# Side-chain choices in a minibinder for a HIRAN domain-containing protein

This site on a HIRAN domain-containing protein poses a problem of mixed chemistry. Its strands, loops and helical edge place nonpolar side chains beside acids, bases and exposed backbone groups. A binder has to cover the greasy patches without leaving the polar groups short of partners.

The target sequence: MKFLQRLLSKPAPPRVLAIRLFGPGNFDIEVSPLSTKSLDAFWKATSNEWTRKDEERHLYQRQSDAALVSDTEHRLPNAIRVEIAGKTIGHLSHNDALRLHRRICELGYDRIHSICLANLVGRPGFWDVTLDFNPNLADTKPASSEAGS

The starting minibinder, 93 residues long: MSVREKKKDFISRLREFAKKLGFEVLGEFESPLSSIILMISKDNKYVFATIYYLKDGSFMLVIETEDEGSPIIEKDLDKLLEKAKKILEKLAQ

Backbone model:
């Protein structure tokens, strides 16, 4: 009975990949129209000193952290939302989300909540966002890694 | 103290409090705009805390779990830390 009780015990909580992801990579994000206002507010609140170059080019550039978060409430399966400063700004494309989800599953994870560098390019009202992370996750430790004591 | 030093000091103070609650630190790093700490609770609840310095002189802290985070904005880092501690206490329960 002890053996059967182990098999019938509560399922383990989801294994979440929660790390910093590094480049190189270039993933264009579909920024929702409703999210443009939160990007404008973020840019305005954090803009510091680079406005002269930005104004000469009519194009602003900003690096930020972005979170890649498994979005279990999304209509499409395995969706991955992108957050900047805690606010959803869009999602990975369906194909990119499926590939990343497959890769984290190969490593033994169920979901992702990880941080990567994001490049914001544009101007108030019109932002392009690209994420800079390597989707191969080659140096990422498998979920059931052995830890020495 | 410089702004960078203040952000690092804030993260250090938050880290020490989180350890007392049983969180494990997964990583700390700097970005061009922020200082970040990643933690996990004993119950496998992960926590991302990010602090920004705003051009109006305020600090903005975003604490995220599996859900979206809402920013907390204060000019006073001690007051910001007290609000952050309350959030961590709830997450540790």
């Amino acid at each position: 009975m002890k053996f059967l009780q182990r098999l019938l015990s509560k399922p383990a909580p989801p294994r979440v990949l929660a790390i910093r992801l590094f480049g190189p990579g270039n993933f264009d994000i579909e920024v929702s129209p409703l999210s443009t206002k939160s990007l404008d507010a973020f840019w305005k609140a954090t803009s510091n000193e680079w406005t002269r170059k930005d104004e000469e080019r009519h194009l602003y550039q900003r690096q930020s952290d972005a979170a890649l978060v498994s979005d279990t409430e999304h209509r499409l399966p395995n969706a991955i939302r992108v957050e900047i400063a805690g606010k959803t700004i869009g999602h990975l494309s369906h194909n990119d989300a499926l590939r990343l989800h497959r890769r984290i599953c190969e490593l033994g994870y169920d979901r992702i909540h990880s941080i990567c560098l994001a490049n914001l390019v544009g101007r108030p009202g019109f932002w392009d966002v690209t994420l800079d992370f390597n989707p191969n996750l080659a140096d990422t430790k498998p979920a059931s890694s052995e830890a020495g004591s | 103290m410089s702004v960078r030093e203040k952000k690092k000091d804030f993260i250090s103070r938050l880290r020490e409090f989180a350890k007392k609650l049983g969180f494990e630190v997964l990583g700390e790093f700097e970005s061009p705009l922020s200082s970040i700490i990643l933690m996990i609770s004993k119950d496998n609840k992960y926590v991302f805390a990010t602090i920004y310095y705003l051009k109006d002189g305020s600090f903005m802290l975003v604490i995220e779990t599996e859900d979206e985070g809402s920013p907390i904005i204060e000019k006073d880092l001690d007051k910001l830390l007290e609000k952050a501690k309350k959030i961590l206490e709830k997450l540790a329960q």

Nothing here was assayed; all structures and effects on binding are a model's predictions.

The starting binder meets the target with four strands and their loops. Each mutant is made from, and compared with, the reference, meaning the best design up to that point. Residues belong to the binder unless marked as the target's.

## 1. L26Y/E64Q

What does L26Y/E64Q do to the starting design?

The modelled interaction gets stronger, and this mutant becomes the reference. On the fourth strand, E64 rests against target G86 but lies close to another acid, target E83. Glutamine has a similar reach without the charge, and it hydrogen-bonds to that acid.

On the first strand, L26 only grazes target A18, and Y26 finds no steady partner. A backbone hydrogen bond between G69 and target G86 is lost. Relief of charge repulsion is a plausible explanation, but neither substitution is tested alone.

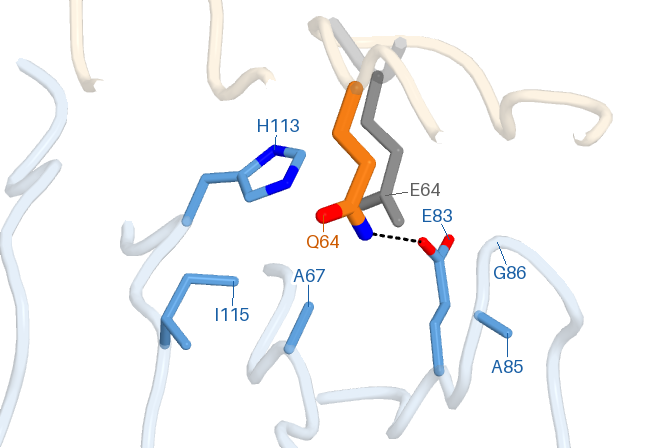
E64Q, with the old side chain in gray, the new one in orange and target residues, including E83, G86 and H113, in blue. Only one of the repeated predictions is pictured each time, with dashes for its possible hydrogen bonds; the description keeps to bonds found in a majority of the models.

## 2. Q64S

How does shortening this side chain with Q64S affect the design?

Predicted binding is about the same, and the reference keeps glutamine. Serine makes only glancing contact with target E83, G86 and H113. The hydrogen bond to the acid disappears, as does one between Y46 and target H113. This suggests that a neutral side chain can serve here without bonding to target E83.

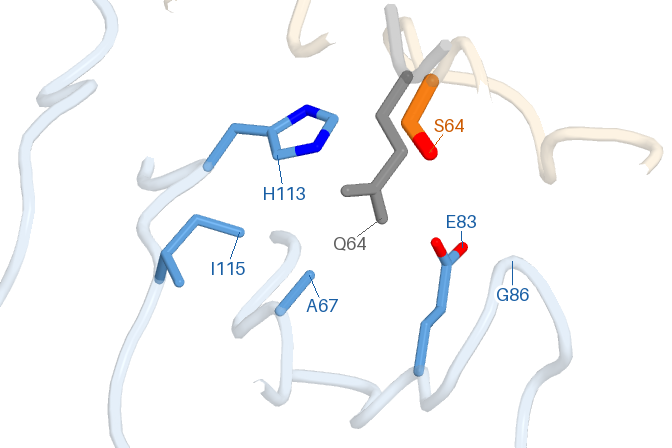
Q64S beside target E83, G86 and H113.

## 3. F48P/D67W

What follows when F48P and D67W are combined?

Predicted binding is far weaker. F48, on the third strand, normally lies against target A18, I19, H113 and I115, whereas loop residue D67 just brushes target R81. The mutant cannot be placed reliably on the target. Proline removes a broad nonpolar surface and a backbone NH used in strand pairing, so it is the likelier culprit, though the bulky tryptophan may contribute.

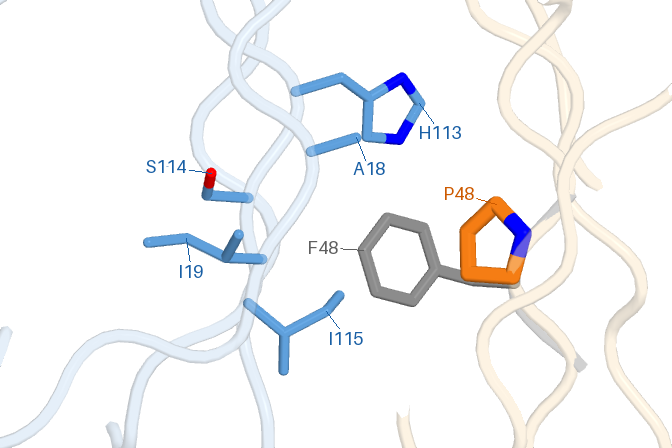
F48P laid onto the reference pose, with target A18, I19, H113 and I115.

## 4. L33F

How does a loop position respond to the larger side chain of L33F?

The modelled interaction gets much weaker. L33 fits against target F42, R62 and S64, while phenylalanine lies against target Q63, S64, D65 and L117. The binder shifts, separating I36 from target D65, and Y46 trades its packing on target A18 and its bond to target H113 for contact with target P14. The ring probably cannot occupy leucine's space, and the new contacts do not appear to compensate.

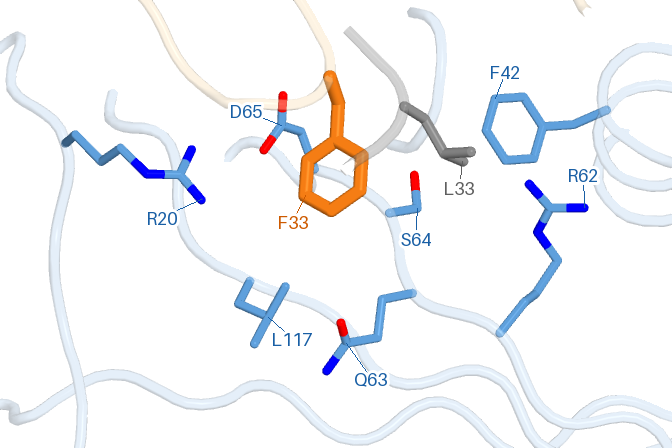
L33F among target F42, R62, Q63, S64, D65 and L117.

## 5. K55Y

What is the effect of K55Y, near the target's helix?

Predicted binding is weaker. Loop residue K55 hydrogen-bonds to the backbone of target K44, and its own backbone bonds to that of target A45. Tyrosine keeps the second bond and packs against both residues, but loses the first. F48 also parts from target A18. Added packing seems a poor exchange for lysine's flexible hydrogen-bond donor.

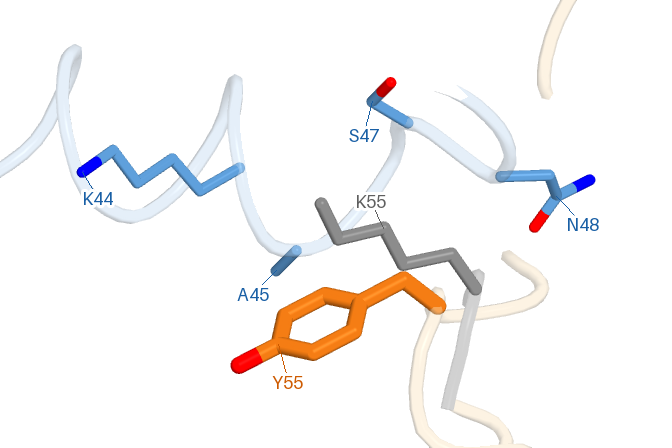
K55Y with target K44, A45, S47 and N48.

## 6. F29E/F48V

What happens when F29E/F48V replaces two phenylalanines?

The modelled interaction becomes far weaker. In the reference, F29 lies against target R20 and F48 covers the patch around target I19 and I115. No dependable arrangement emerges for the mutant, so there is no evidence that glutamate pairs with the arginine. Losing aromatic surface probably matters, but the cost cannot be divided between the substitutions.

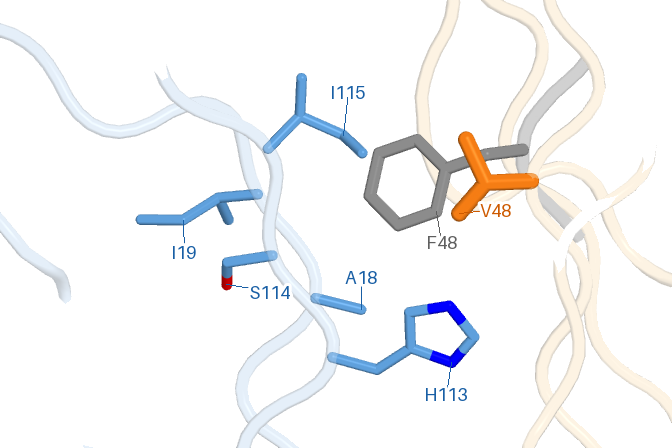
F48V near target A18, I19, H113 and I115.

## 7. F29Q

How does F29Q, on the first strand, compare with the reference?

Its predicted binding is weaker. Glutamine still touches target R20 and adds a hydrogen bond to it, while Y26 replaces L38 against target A18. An aromatic face can lie along arginine's flat, charged end, and that may be worth more than a hydrogen bond for which water competes.

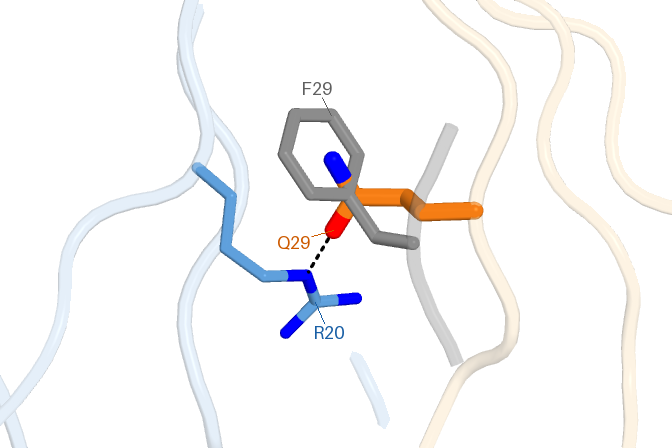
F29Q next to target R20.

## 8. Y46F

What comes of removing a hydroxyl group with Y46F?

The modelled interaction gets much weaker. Y46, on the third strand, nestles against target V16, A18 and H113 and hydrogen-bonds to the histidine. Phenylalanine holds none of these contacts steadily, although N44 now reaches target P13. The hydroxyl may help seat the ring. Its hydrogen bond is unlikely to be the whole explanation, since Q64S loses that bond at no evident cost.

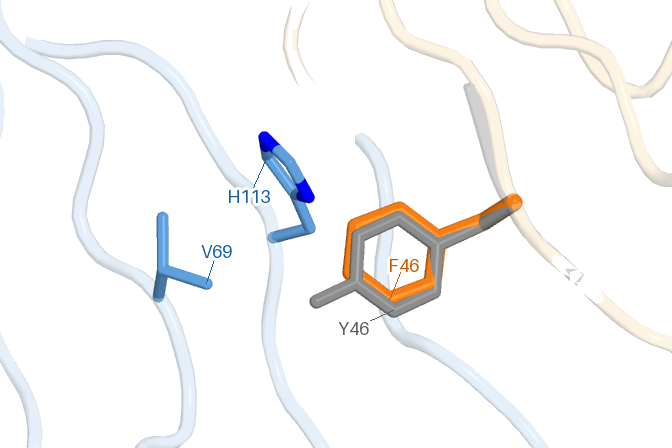
Y46F with target V69 and H113, the old binder laid onto the new pose.

## 9. T65H

What does T65H do in the loop after the fourth strand?

It makes predicted binding weaker. T65 is linked to target H113 by a backbone hydrogen bond, whereas histidine makes no lasting contact. Y46 also loses both its packing and its bond with target H113. The small, branched threonine may support a loop shape that brings these groups together.

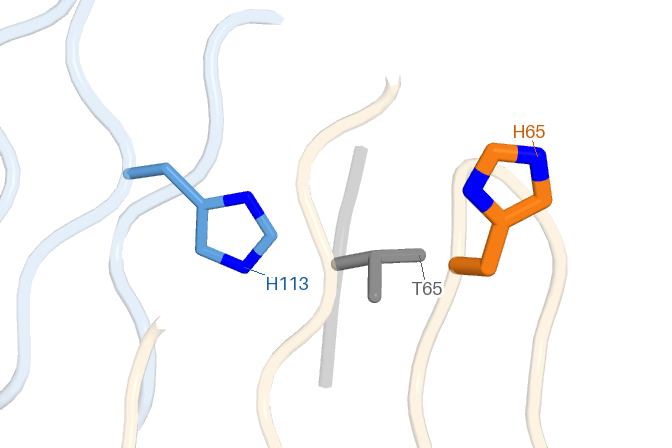
T65H beside target H113.

## 10. K55L

How does the design fare with a nonpolar side chain from K55L?

Predicted binding is far weaker. Leucine preserves the backbone bond to target A45 and touches target A45, T46 and S47, but its side chain cannot donate a hydrogen bond to target K44. Tyrosine loses the same bond, which points to a role for lysine's amine.

Farther away, F29 gains target I19, but L33 leaves target F42 and Y46 leaves target H113. These wider changes may account for the larger penalty.

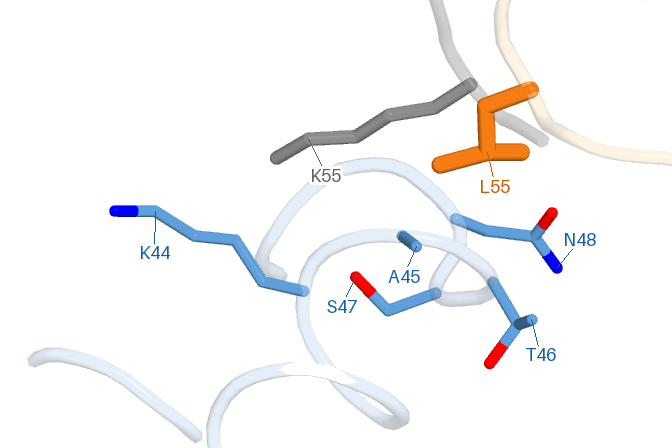
K55L alongside target K44, A45, T46 and S47.

## 11. T65Q

What changes when T65Q puts a flexible amide in the loop?

The modelled interaction gets weaker. Glutamine only skims target H113, and the backbone hydrogen bond is gone. Two larger polar residues now give similar results, suggesting that threonine's shape counts for more than polarity alone.

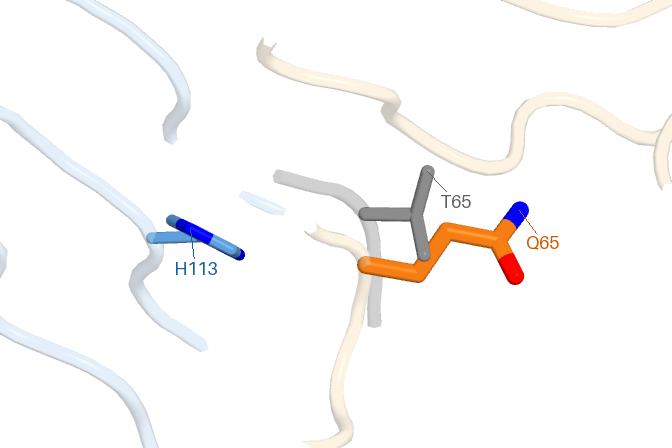
T65Q near target H113.

## 12. F29Y

What comes of adding a hydroxyl group with F29Y?

Predicted binding is stronger, and the substitution joins the reference. Tyrosine maintains the packing against target R20 and extends it to target F22, although L38 loses touch with target A18. The gain plausibly comes from keeping an aromatic face on the arginine while reaching farther along the target's loop.

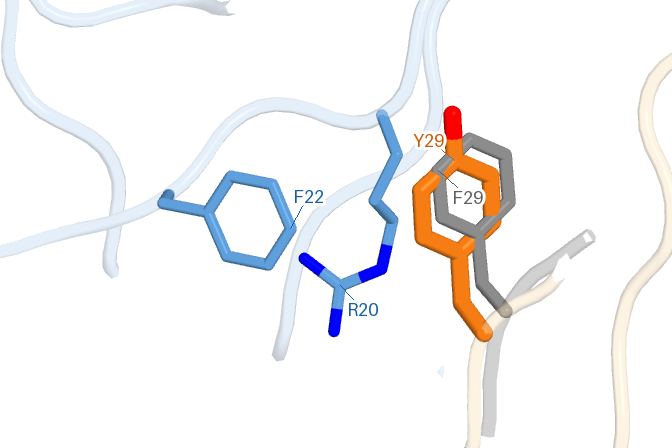
F29Y with target R20 and F22.

## 13. Y29M

How does a flexible nonpolar side chain perform here, in Y29M?

The modelled interaction gets far weaker. Y29 spans target R20 and F22, but the mutant's position is too uncertain to assign contacts. Together with F29Q, this suggests that the position needs a flat ring, which neither a polar nor a greasy chain replaces.

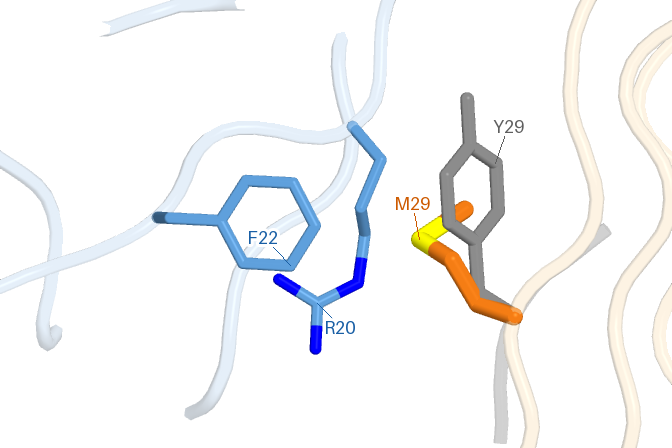
Y29M laid onto the reference pose, beside target R20 and F22.

## 14. L54R/E68D

What is the joint effect of L54R and E68D?

Predicted binding is weaker. L54, on the third strand, sits against target A45, which arginine scarcely contacts. Loop residue E68 forms a salt bridge with target R81 despite lying near target E83. The shorter aspartate loses the bridge but stays close to the like charge, and the backbone bond between T65 and target H113 also goes. Either substitution, or both, could be responsible.

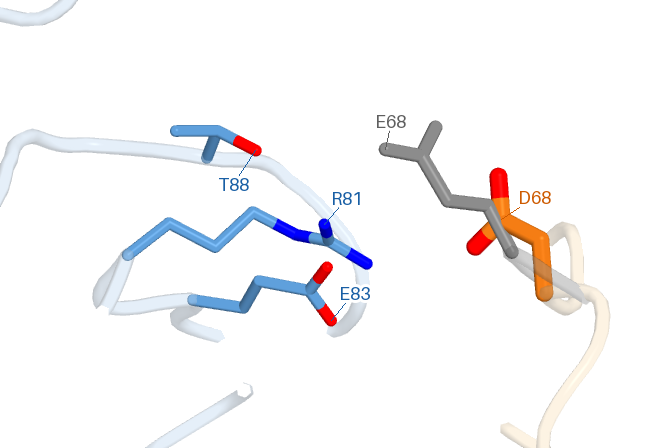
E68D among target R81, E83 and T88.

## 15. Y46R

Where does exchanging a ring for a positive charge, in Y46R, leave the design?

The modelled interaction is weaker. Arginine retains contact with target A18 but gives up target V16 and H113. Other contacts rearrange: Y26 bonds to the backbone of target A18, M60 meets target F42, and F48 exchanges target I19 for S114. Taken with Y46F, the result suggests that this position favors a ring and a polar tip together.

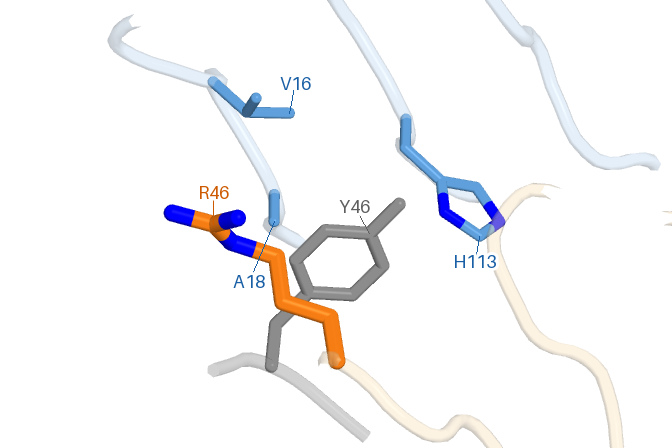
Y46R with target V16, A18 and H113.

## 16. S34G

What happens when S34G removes a side chain from the second strand?

The modelled interaction gets stronger, making this mutant the reference. S34 hydrogen-bonds to target D65, while glycine has no steady contact of its own. The binder shifts so that Y26 packs against target A18 and bonds to its backbone. P32 moves from target Q63 to L117, and L33 releases target F42 and R62.

Glycine's small size and backbone freedom may let the binder settle more favorably, although the local contacts alone do not explain the gain.

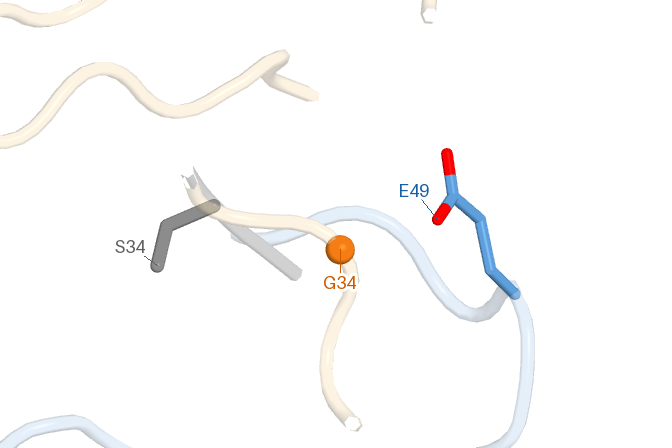
S34G with target E49, the old binder laid onto the new pose.

## 17. P32W

How does the neighboring loop respond to P32W?

Predicted binding is weaker, so proline stays. P32 touches target L117, whereas tryptophan spreads across target R20, S64, D65, C116 and L117. L33 regains target F42, and E66 forms a salt bridge with target R111. However, Y29 loses target F22, L33 loses target S64, and Q64 loses target A67. The large ring may disturb existing packing, and the loop may also miss proline's rigidity.

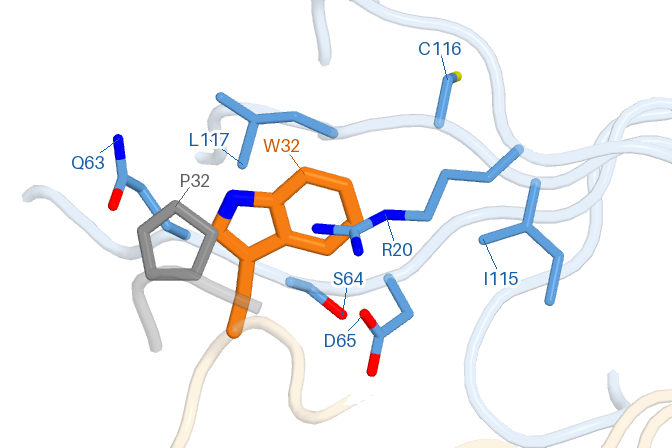
P32W among target R20, S64, D65, C116 and L117.

## The resulting design

The best design carries L26Y/F29Y/S34G/E64Q. Its predicted binding is far stronger than that of the start, and its interface is modelled with confidence.

Its sequence: MSVREKKKDFISRLREFAKKLGFEVYGEYESPLGSIILMISKDNKYVFATIYYLKDGSFMLVIQTEDEGSPIIEKDLDKLLEKAKKILEKLAQ

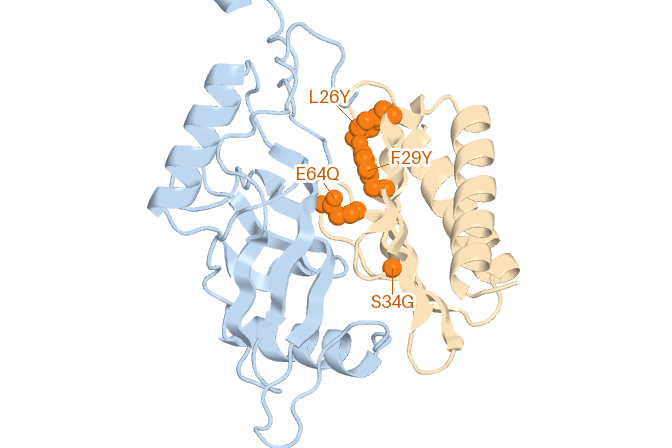
The whole final complex, with the target in pale blue, the binder in pale orange and side chains that differ from the start as orange spheres.

## What this target wants from a binder

The predictions favor aromatic side chains on the binder's strands: Y29 against target R20 and F22, Y46 against target V16 and A18, and F48 over target A18, H113 and I115. The case for F48 rests on its contacts and on double mutants. Glycine is favored at position 34, in a pose where Y26 meets target A18 and where S31, S35 and Y52 supply hydrogen bonds to target D65.

Around this center, the predictions favor a neutral polar residue at position 64 beside target E83, lysine at 55 for the backbone of target K44, and compact threonine at 65. P32 and L33 are preferred to the larger rings tried there. L54 and E68 are reasonable to keep, though they are tested only together.

The changes to avoid are removing the ring at 29, removing either the ring or the hydroxyl at 46, and adding bulk to the loops merely to touch more of the target. Extra contact at one position can come with weaker predicted binding overall.